User: The target is a leucine-binding protein domain-containing protein from bacteria. Its sequence is: MSSCWYSAQLDNPINRRFVAAYRADNGYDPGQYASGTYLYGEVLFAAIEALKGRIEDKQAFIKALRAVRVDTLRGPIAFDDYGNVVGNIYIRKVERKDGRLVNTPVYTYPNVSQFWTYDPKEFLKQPVYSRDWPPMKAGA
The binder is an 80-residue minibinder. Its starting sequence is: MEEEIKELFKNIDKLSFKEFIDIQKKILKKEDPILKFTMKHLLERLKEKYNPKSKSFKTIIARAFVDILEFGKSQKKFYN

The two are predicted to dock like this:
């Protein structure tokens, strides 16, 4: 079993649509890079919507990014006072489904801060995901 | 690529929506397909909220486009 902030098997409408579209284009499930890039687009949309499209002021835009609280393909996310992403961490089991290996989520730790500094203006300079999750802040 | 992005911002008021999208597609053709997929999805969601013919819409899309490209560059650098 492994822990991660994402699985292509997550059963929510946003993820189901993303995975279906991704598989149609590529023939395999999205991983952390694809899902992290798509997640970034969802965070951008939420910030743009919060500002009603008035994104000319960079300081206001960075504040809006930090204030994002939205349902995403990885479940609900928010940001803590230090700019860290707060969201679900999933314990995943490798299973065979329909002739392929998948990472099935079998348990969810909600509201876990991803324990490294995340600043909205540094968002592009840091990986949104990695192969190795940091330990869970609340349970590590 | 930086020059193409600067040209996009410089001429945004003079470009039709179609011309603007064509420039974006040309730039994205050189990039990872997930960036194109992400931008397409974002564009579709924004069109539901904002008038696509407005100056503010093109500005929103141009900013989002730059941010997604910069995010993609940071991800490729990290994993290369």
No laboratory test stands behind any of this: the structures and the effects on binding are all computed by models. The first step changes F78, on the binder's helix 4, to leucine. F78 has no steady contact with the target. Would F78L strengthen how the binder grips the target?

Expert: No, binding is predicted to stay roughly where it was. L78 finds no steady target contact either, though the binder's K49 now packs against the target's F45. Swapping one greasy side chain for another at a spot that touches little probably changes little. The starting design remains the running best.

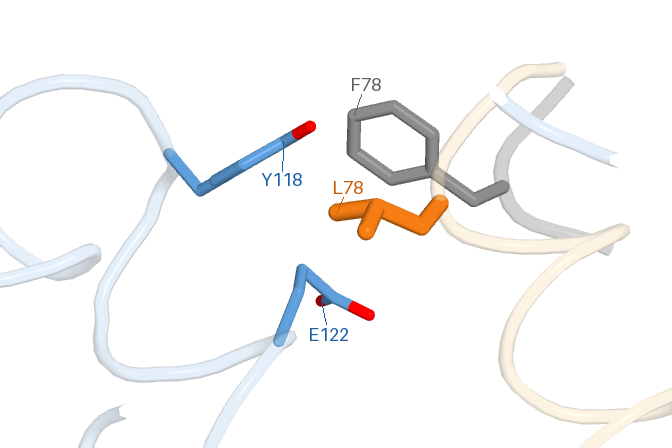
Close-up of F78L, with the old side chain in gray, the new one in orange and the target's Y118 and E122 in blue. Only one of the repeated predictions is pictured each time, with dashes for its possible hydrogen bonds; the description keeps to bonds found in a majority of the models.

User: Next is a double change on helix 3, L46E/K49E. L46 packs on the target's F45, while K49 packs on the target's E49 and forms a salt bridge with it. Is binding to the target enhanced by the L46E/K49E variant?

Expert: No, it is predicted to be greatly diminished. The model can't place either new side chain reliably, so there are no new contacts to read. A likely reason is charge: two acids now sit where the target offers a greasy F45 and an acidic E49. The pair was changed together, so the blame can't be divided. The running best is unchanged.

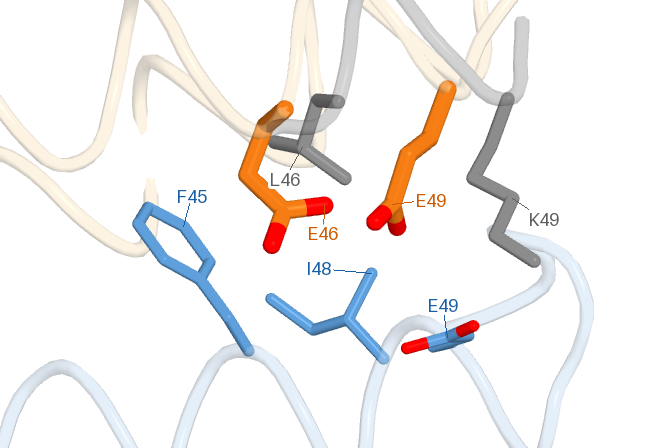
Close-up of L46E/K49E, with the target's F45, I48 and E49.

User: Now D32P, in the loop before helix 3. D32 packs on the target's Y33. I would like to ask, if you don't mind, whether D32P is bad news for the binding of the binder.

Expert: No, it's good news: binding is predicted to improve. P32 still packs on the target's Y33. Nearby, the binder's I34 gains the target's F18, while T38 lets go of the target's T37. Proline is uncharged and rigid, which may suit a spot against an aromatic ring better than a charged aspartate. D32P is carried forward, so the running best now has P32.

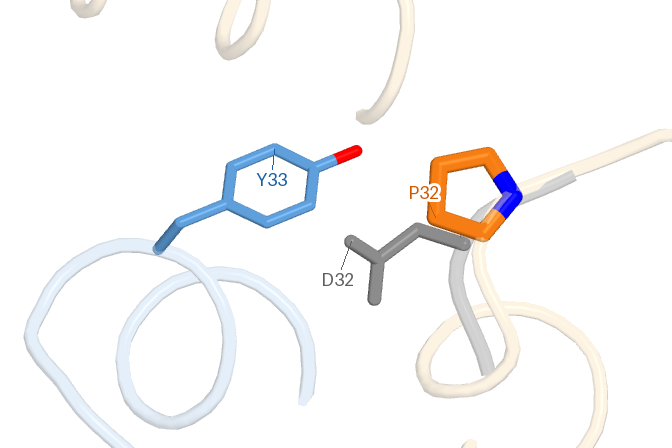
Close-up of D32P, with the target's Y33.

User: With P32 in place, the next step is I34V on helix 3. I34 packs on the target's F18, Y22, Y33, A34 and T37. Does I34V cost us anything in binding to the target?

Expert: Yes, some binding is predicted to be lost. V34 keeps Y22, Y33, A34 and T37 but no longer reaches the target's F18. The pose shifts too, and the binder's T38 regains the target's T37. Valine is one carbon smaller than isoleucine, so it probably fills this greasy pocket less well. I34 stays in the running best.

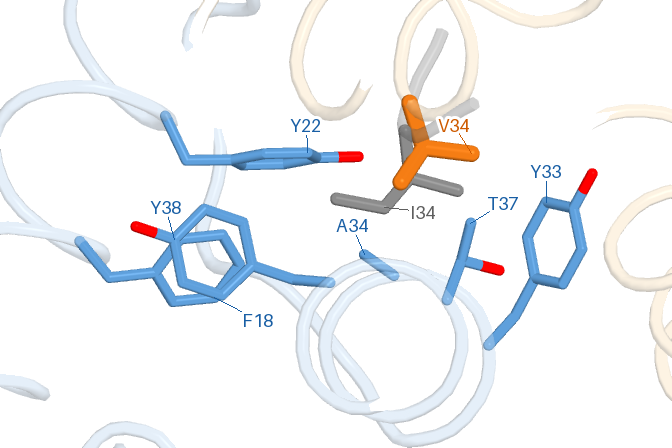
Close-up of I34V, with the target's F18, Y22, Y33, A34, T37 and Y38.

User: Another pair on helix 3: L42E/R45H. L42 packs on the target's F45. R45 packs on that same F45 and forms a salt bridge with the target's E42. Say whether L42E/R45H hurts or helps the binder's binding to the target.

Expert: It hurts, and by a large margin in the prediction. Neither new side chain gets a trustworthy placement. The pair adds an acid near the target's own acidic E42 and removes the arginine that was pairing with it, so charge is a plausible culprit. Which of the two changes does more harm is unknown. The running best stands.

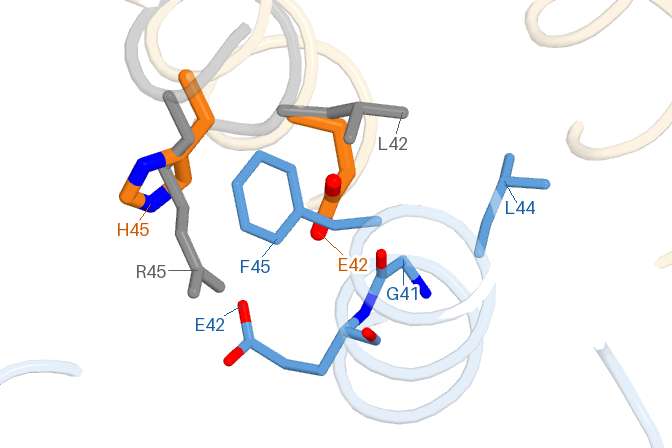
Close-up of L42E/R45H laid onto the earlier design's pose, with the target's G41, E42, L44 and F45.

User: The next step puts a tyrosine at the same position, along with a change on helix 4: L42Y/S74E. L42 packs on the target's F45, and S74 has no steady target contact. Would L42Y/S74E strengthen how the binder grips the target?

Expert: No, it is predicted to weaken the grip badly. That is surprising from the contacts alone: Y42 hydrogen-bonds to the backbone of the target's G41 and E42, and packs on both as well as on F45. E74 touches nothing steadily. The contacts don't explain the loss; the larger tyrosine may crowd the interface, but S74E came with it and can't be ruled out. Neither change is kept.

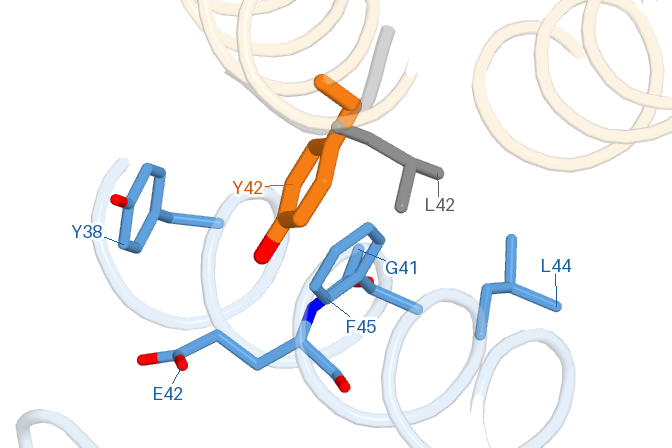
Close-up of L42Y, with the target's Y38, G41, E42, L44 and F45.

User: On to Q75L, on helix 4. Q75 packs on the target's Y33. Is binding to the target enhanced by the Q75L variant?

Expert: No, it is predicted to be essentially unaltered. L75 still packs on the target's Y33 and adds G36, and the binder's Y79 gains a hydrogen bond to the target's W5. Leucine can cover an aromatic ring much as glutamine's carbon chain does, which may be why so little changes. The running best keeps Q75.

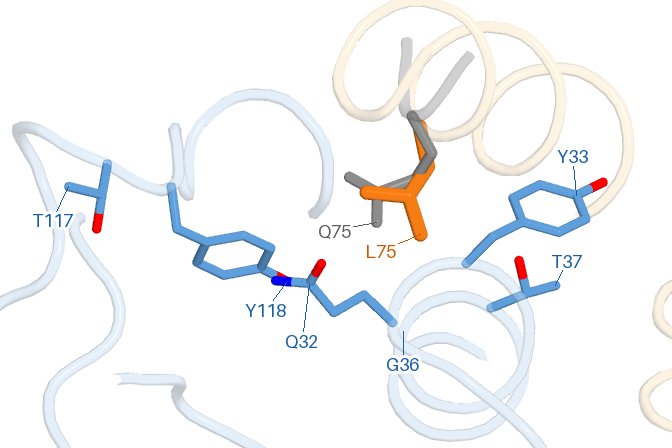
Close-up of Q75L, with the target's Q32, Y33, G36, T37, T117 and Y118.

User: Position 42 again, this time with the side chain removed: L42G. L42 packs on the target's F45. I would like to ask, if you don't mind, whether L42G is bad news for the binding of the binder.

Expert: No, it's good news: the prediction is better binding. G42 itself only grazes the target's F45, but the pose shifts around it. The binder's H41 now packs on F45, and R45 packs on the target's E49 and forms a salt bridge with it, while L46 loses its packing on F45. Removing bulk probably lets these neighbors come closer. L42G is carried forward, so the running best has P32 and G42.

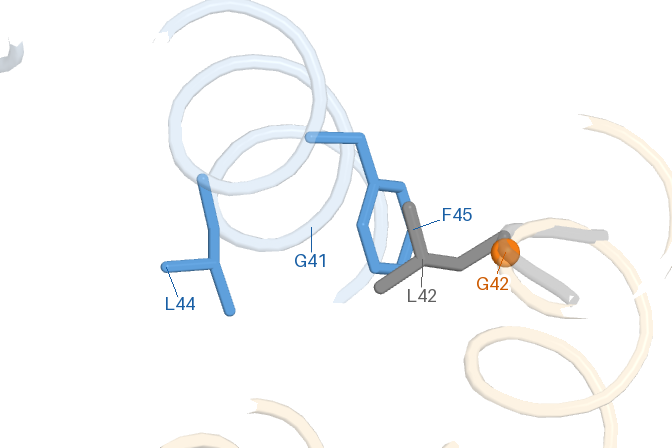
Close-up of L42G, with the target's G41, L44 and F45.

User: Next, D67L on helix 4. D67 packs on the target's Y40. Does D67L cost us anything in binding to the target?

Expert: Yes, a great deal of binding is predicted to be lost. L67 packs on the target's L44 instead of Y40. The binder's H41 loses F45, although I34 gains the target's Y38 and L46 gains F45 and I48. That tally doesn't account for so large a drop. One possibility is that this spot favors a polar, charged side chain over a greasy one. D67 stays.

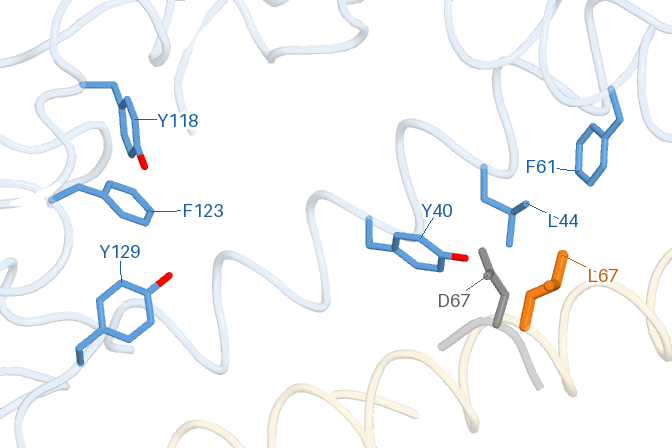
Close-up of D67L, with the target's Y40, L44, F61, F123 and Y129, and Y118 nearby.

User: Back on helix 3, the step is L46Y. In the running best, L46 makes only light contact with the target's F45, I48 and E49. Say whether L46Y hurts or helps the binder's binding to the target.

Expert: It hurts, with a large predicted loss. The model gives no dependable position for Y46, so contacts can't say why. The added size of tyrosine is a reasonable suspect. The running best keeps L46.

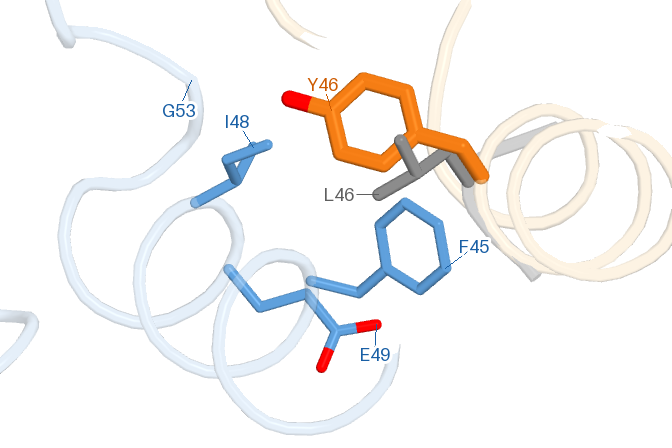
Close-up of L46Y laid onto the earlier design's pose, with the target's F45, I48, E49 and G53.

User: Now a pair, Y50F/S56Q. Y50, in the loop after helix 3, packs on the target's K52 and G53 and hydrogen-bonds to the backbone of G53. S56, on helix 4, has no steady target contact. Would Y50F/S56Q strengthen how the binder grips the target?

Expert: Yes, it is predicted to strengthen binding. F50 gives up the hydrogen bond but packs on the target's I48, E49, K52 and G53. Q56 hydrogen-bonds to the backbone of K52 and packs on G53. Further along helix 4, V66 gains the target's W133, and D67 gains L44 and a hydrogen bond to Y129; K49 loses its salt bridge with E49. Wider greasy packing plus a longer polar reach may both help, but the pair can't be split. Both changes are carried forward, joining P32 and G42.

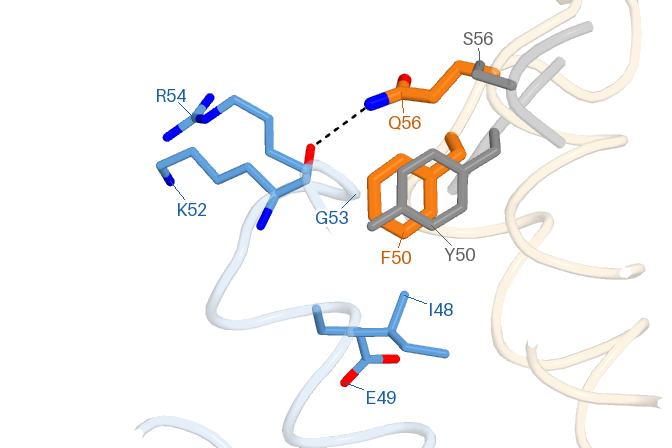
Close-up of Y50F/S56Q, with the target's I48, E49, K52, G53 and R54.

User: With F50 and Q56 in place, the next step is K49L on helix 3. K49 packs on the target's E49. Is binding to the target enhanced by the K49L variant?

Expert: No, it is predicted to be much diminished. L49 still packs on the target's E49, but F50 loses I48 and E49, and Q56 loses its hydrogen bond to the backbone of K52. D67 picks up the target's F123. Leucine has no positive charge to offer an acidic neighbor, which probably matters here. K49 remains.

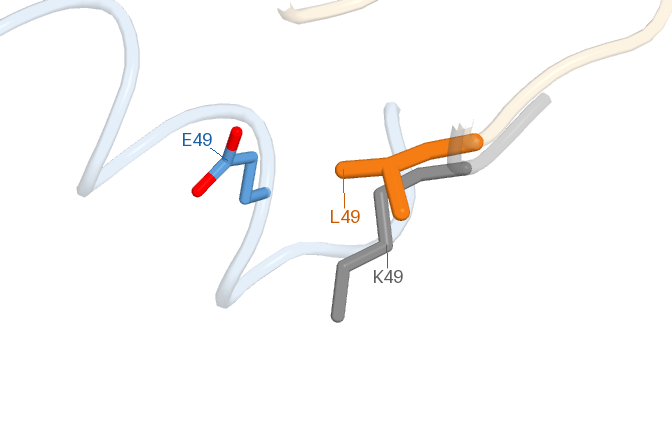
Close-up of K49L, with the target's E49.

User: Next is H41Q, also on helix 3. H41 packs on the target's Y38, E42 and F45 and hydrogen-bonds to E42. I would like to ask, if you don't mind, whether H41Q is bad news for the binding of the binder.

Expert: Yes, it's bad news: binding is predicted to weaken. Q41 keeps Y38 and F45 but loses the target's E42. Elsewhere the binder's R45 loses its salt bridge with E42, F9 loses W133 and F50 loses E49, while I34 gains Y38. Glutamine is polar but lacks histidine's aromatic ring, perhaps a poorer match for this mix of aromatic and acidic residues. H41 stays.

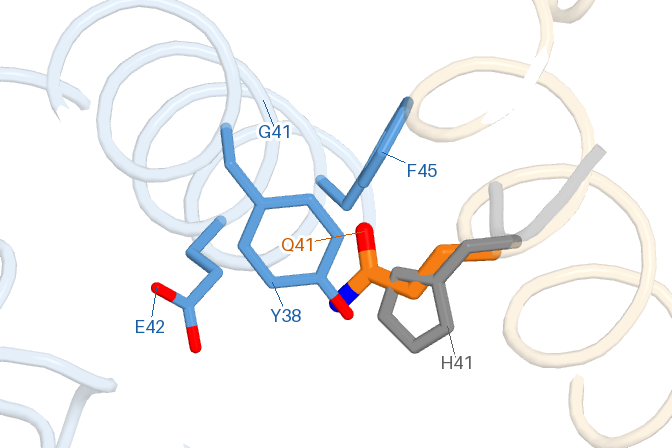
Close-up of H41Q, with the target's Y38, G41, E42 and F45.

User: Toward the end of helix 4, the step is Y79F. Y79 packs on the target's Q32. Does Y79F cost us anything in binding to the target?

Expert: No real cost; binding is predicted to hold. F79 packs on the target's Y33 and Y118 instead. The binder's V66 and D67 lose contacts with Y129, and E70 loses F123. New aromatic packing may offset those losses. The running best keeps Y79.

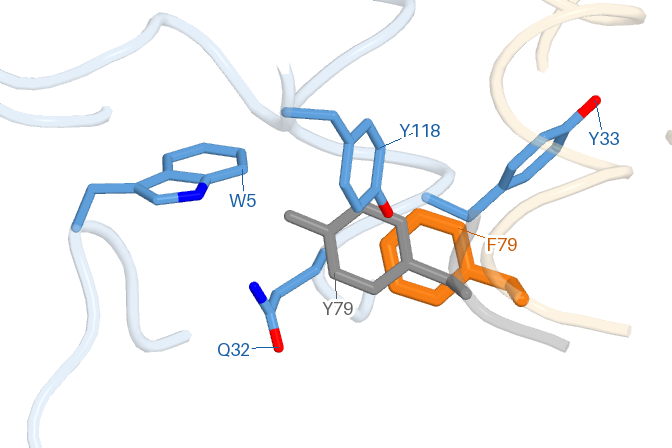
Close-up of Y79F, with the target's W5, Q32, Y33 and Y118.

User: Two familiar positions on helix 3 now change together: I34V/G42L. I34 packs on the target's F18, Y22, Y33, A34 and T37, and G42 only brushes F45. Say whether I34V/G42L hurts or helps the binder's binding to the target.

Expert: It hurts, according to the prediction. V34 again misses the target's F18. L42 packs on F45, but H41 and T38 lose that residue, and R45 loses its salt bridge with E49. K49 gains F45 and a salt bridge with E49, and T38 gains T37. Smaller size at 34 and added bulk at 42 may both contribute, though the pair doesn't separate them. The running best keeps I34 and G42.

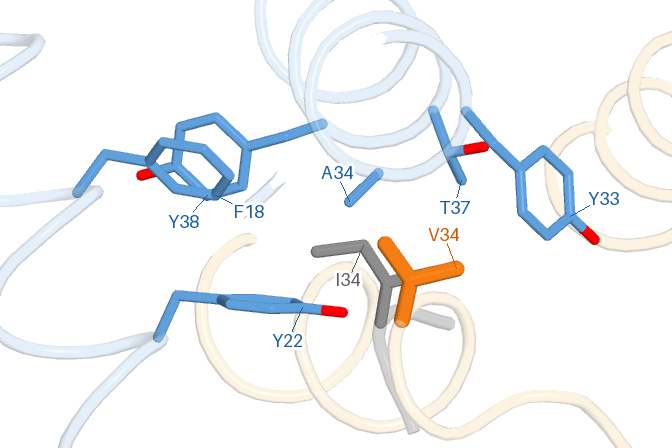
Close-up of I34V, from the I34V/G42L pair, with the target's F18, Y22, Y33, A34, T37 and Y38.

User: L46Y returns, now in a design with F50 and Q56. Here L46 packs on the target's E49. Would L46Y strengthen how the binder grips the target?

Expert: No, it is predicted to weaken the grip. Y46 is placed this time: it hydrogen-bonds to the backbone of the target's F45 and packs on F45, I48 and E49. Yet F50 loses I48, and V66 loses Y129 and W133. The bulkier ring may gain its own contacts at its neighbors' expense. L46 stays.

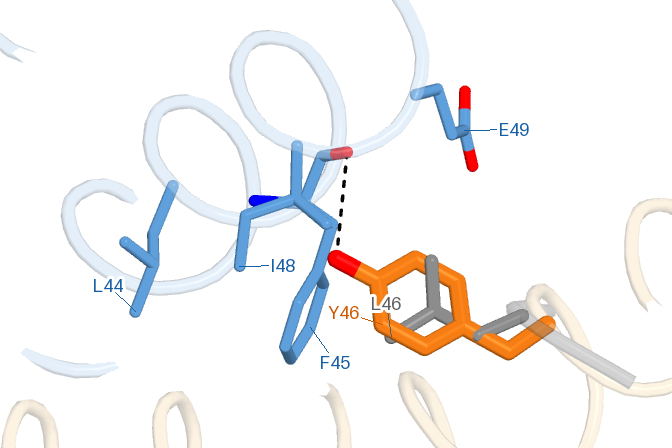
Close-up of L46Y in the design with F50 and Q56, with the target's L44, F45, I48 and E49.

User: Next, I68A in the middle of helix 4. I68 packs on the target's Y40, L44 and F45. Is binding to the target enhanced by the I68A variant?

Expert: No, it is predicted to be severely diminished. A68 just grazes the target's Y40. V66 also loses Y129, E70 loses F123 and F71 loses Y118. Alanine is probably too small to fill the greasy space that isoleucine occupies. I68 stays.

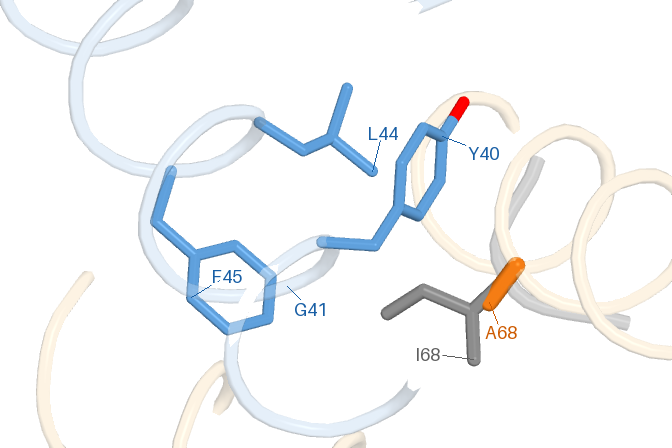
Close-up of I68A, with the target's Y40, G41, L44 and F45.

User: Then F71L, one turn along helix 4. F71 packs on the target's G36, T37, Y40 and Y118. I would like to ask, if you don't mind, whether F71L is bad news for the binding of the binder.

Expert: It's neither good nor bad: predicted binding is about the same. L71 gives up G36 and T37, keeps Y40 and Y118, and adds the target's F123. Leucine is also greasy, which may be enough here. The running best keeps F71.

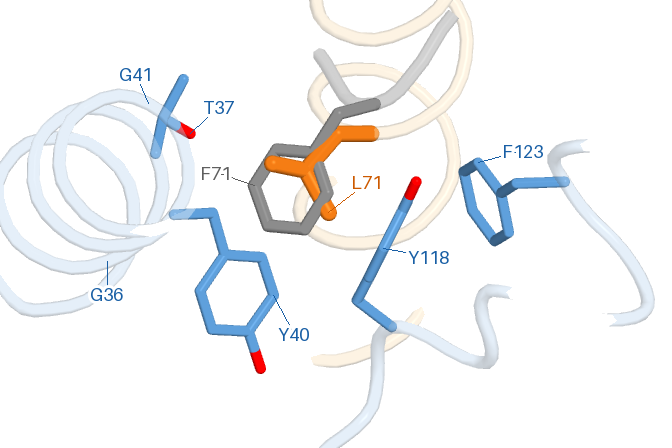
Close-up of F71L, with the target's G36, T37, Y40, G41, Y118 and F123.

User: Which design comes out best overall, and what does it carry?

Expert: The best is the starting design with D32P, L42G, Y50F and S56Q, and it is predicted to bind far better than the start. Its sequence is: MEEEIKELFKNIDKLSFKEFIDIQKKILKKEPPILKFTMKHGLERLKEKFNPKSKQFKTIIARAFVDILEFGKSQKKFYN

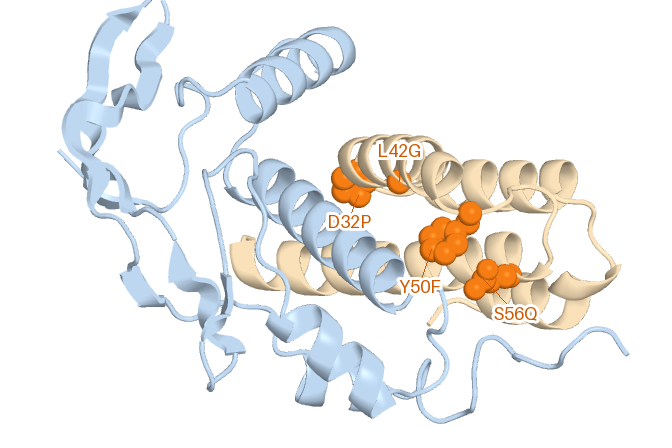
The whole final complex, with the target in pale blue, the binder in pale orange and the side chains that differ from the start as orange spheres.

User: So what does this target want from a binder?

Expert: The predictions favor two helices with distinct jobs. On helix 3, position 34 wants a full-sized greasy side chain: isoleucine reaches the target's F18, and valine doesn't. Position 41 favors histidine over glutamine beside Y38, E42 and F45. Position 42 wants almost nothing: glycine beats leucine, and the variants carrying tyrosine or glutamate there fare far worse, though each had a partner change. Position 46 prefers leucine to tyrosine in both designs tried. Position 49 favors lysine over leucine, facing the target's E49.

On helix 4, I68 should stay large and greasy against Y40, L44 and F45, and D67 should not become leucine. Positions 71, 75, 78 and 79 tolerate the single swaps tried. In the loops, proline beats aspartate at 32, against Y33. F50 and Q56 help as a pair around I48 to G53; their separate shares are unknown.

What to avoid: acids on helix 3 facing the target's E42 and E49, where both pairs that added them did badly, and extra bulk at 42 or 46. A new contact is no guarantee either, since tyrosine at 42 and at 46 gained several and was still predicted to bind worse.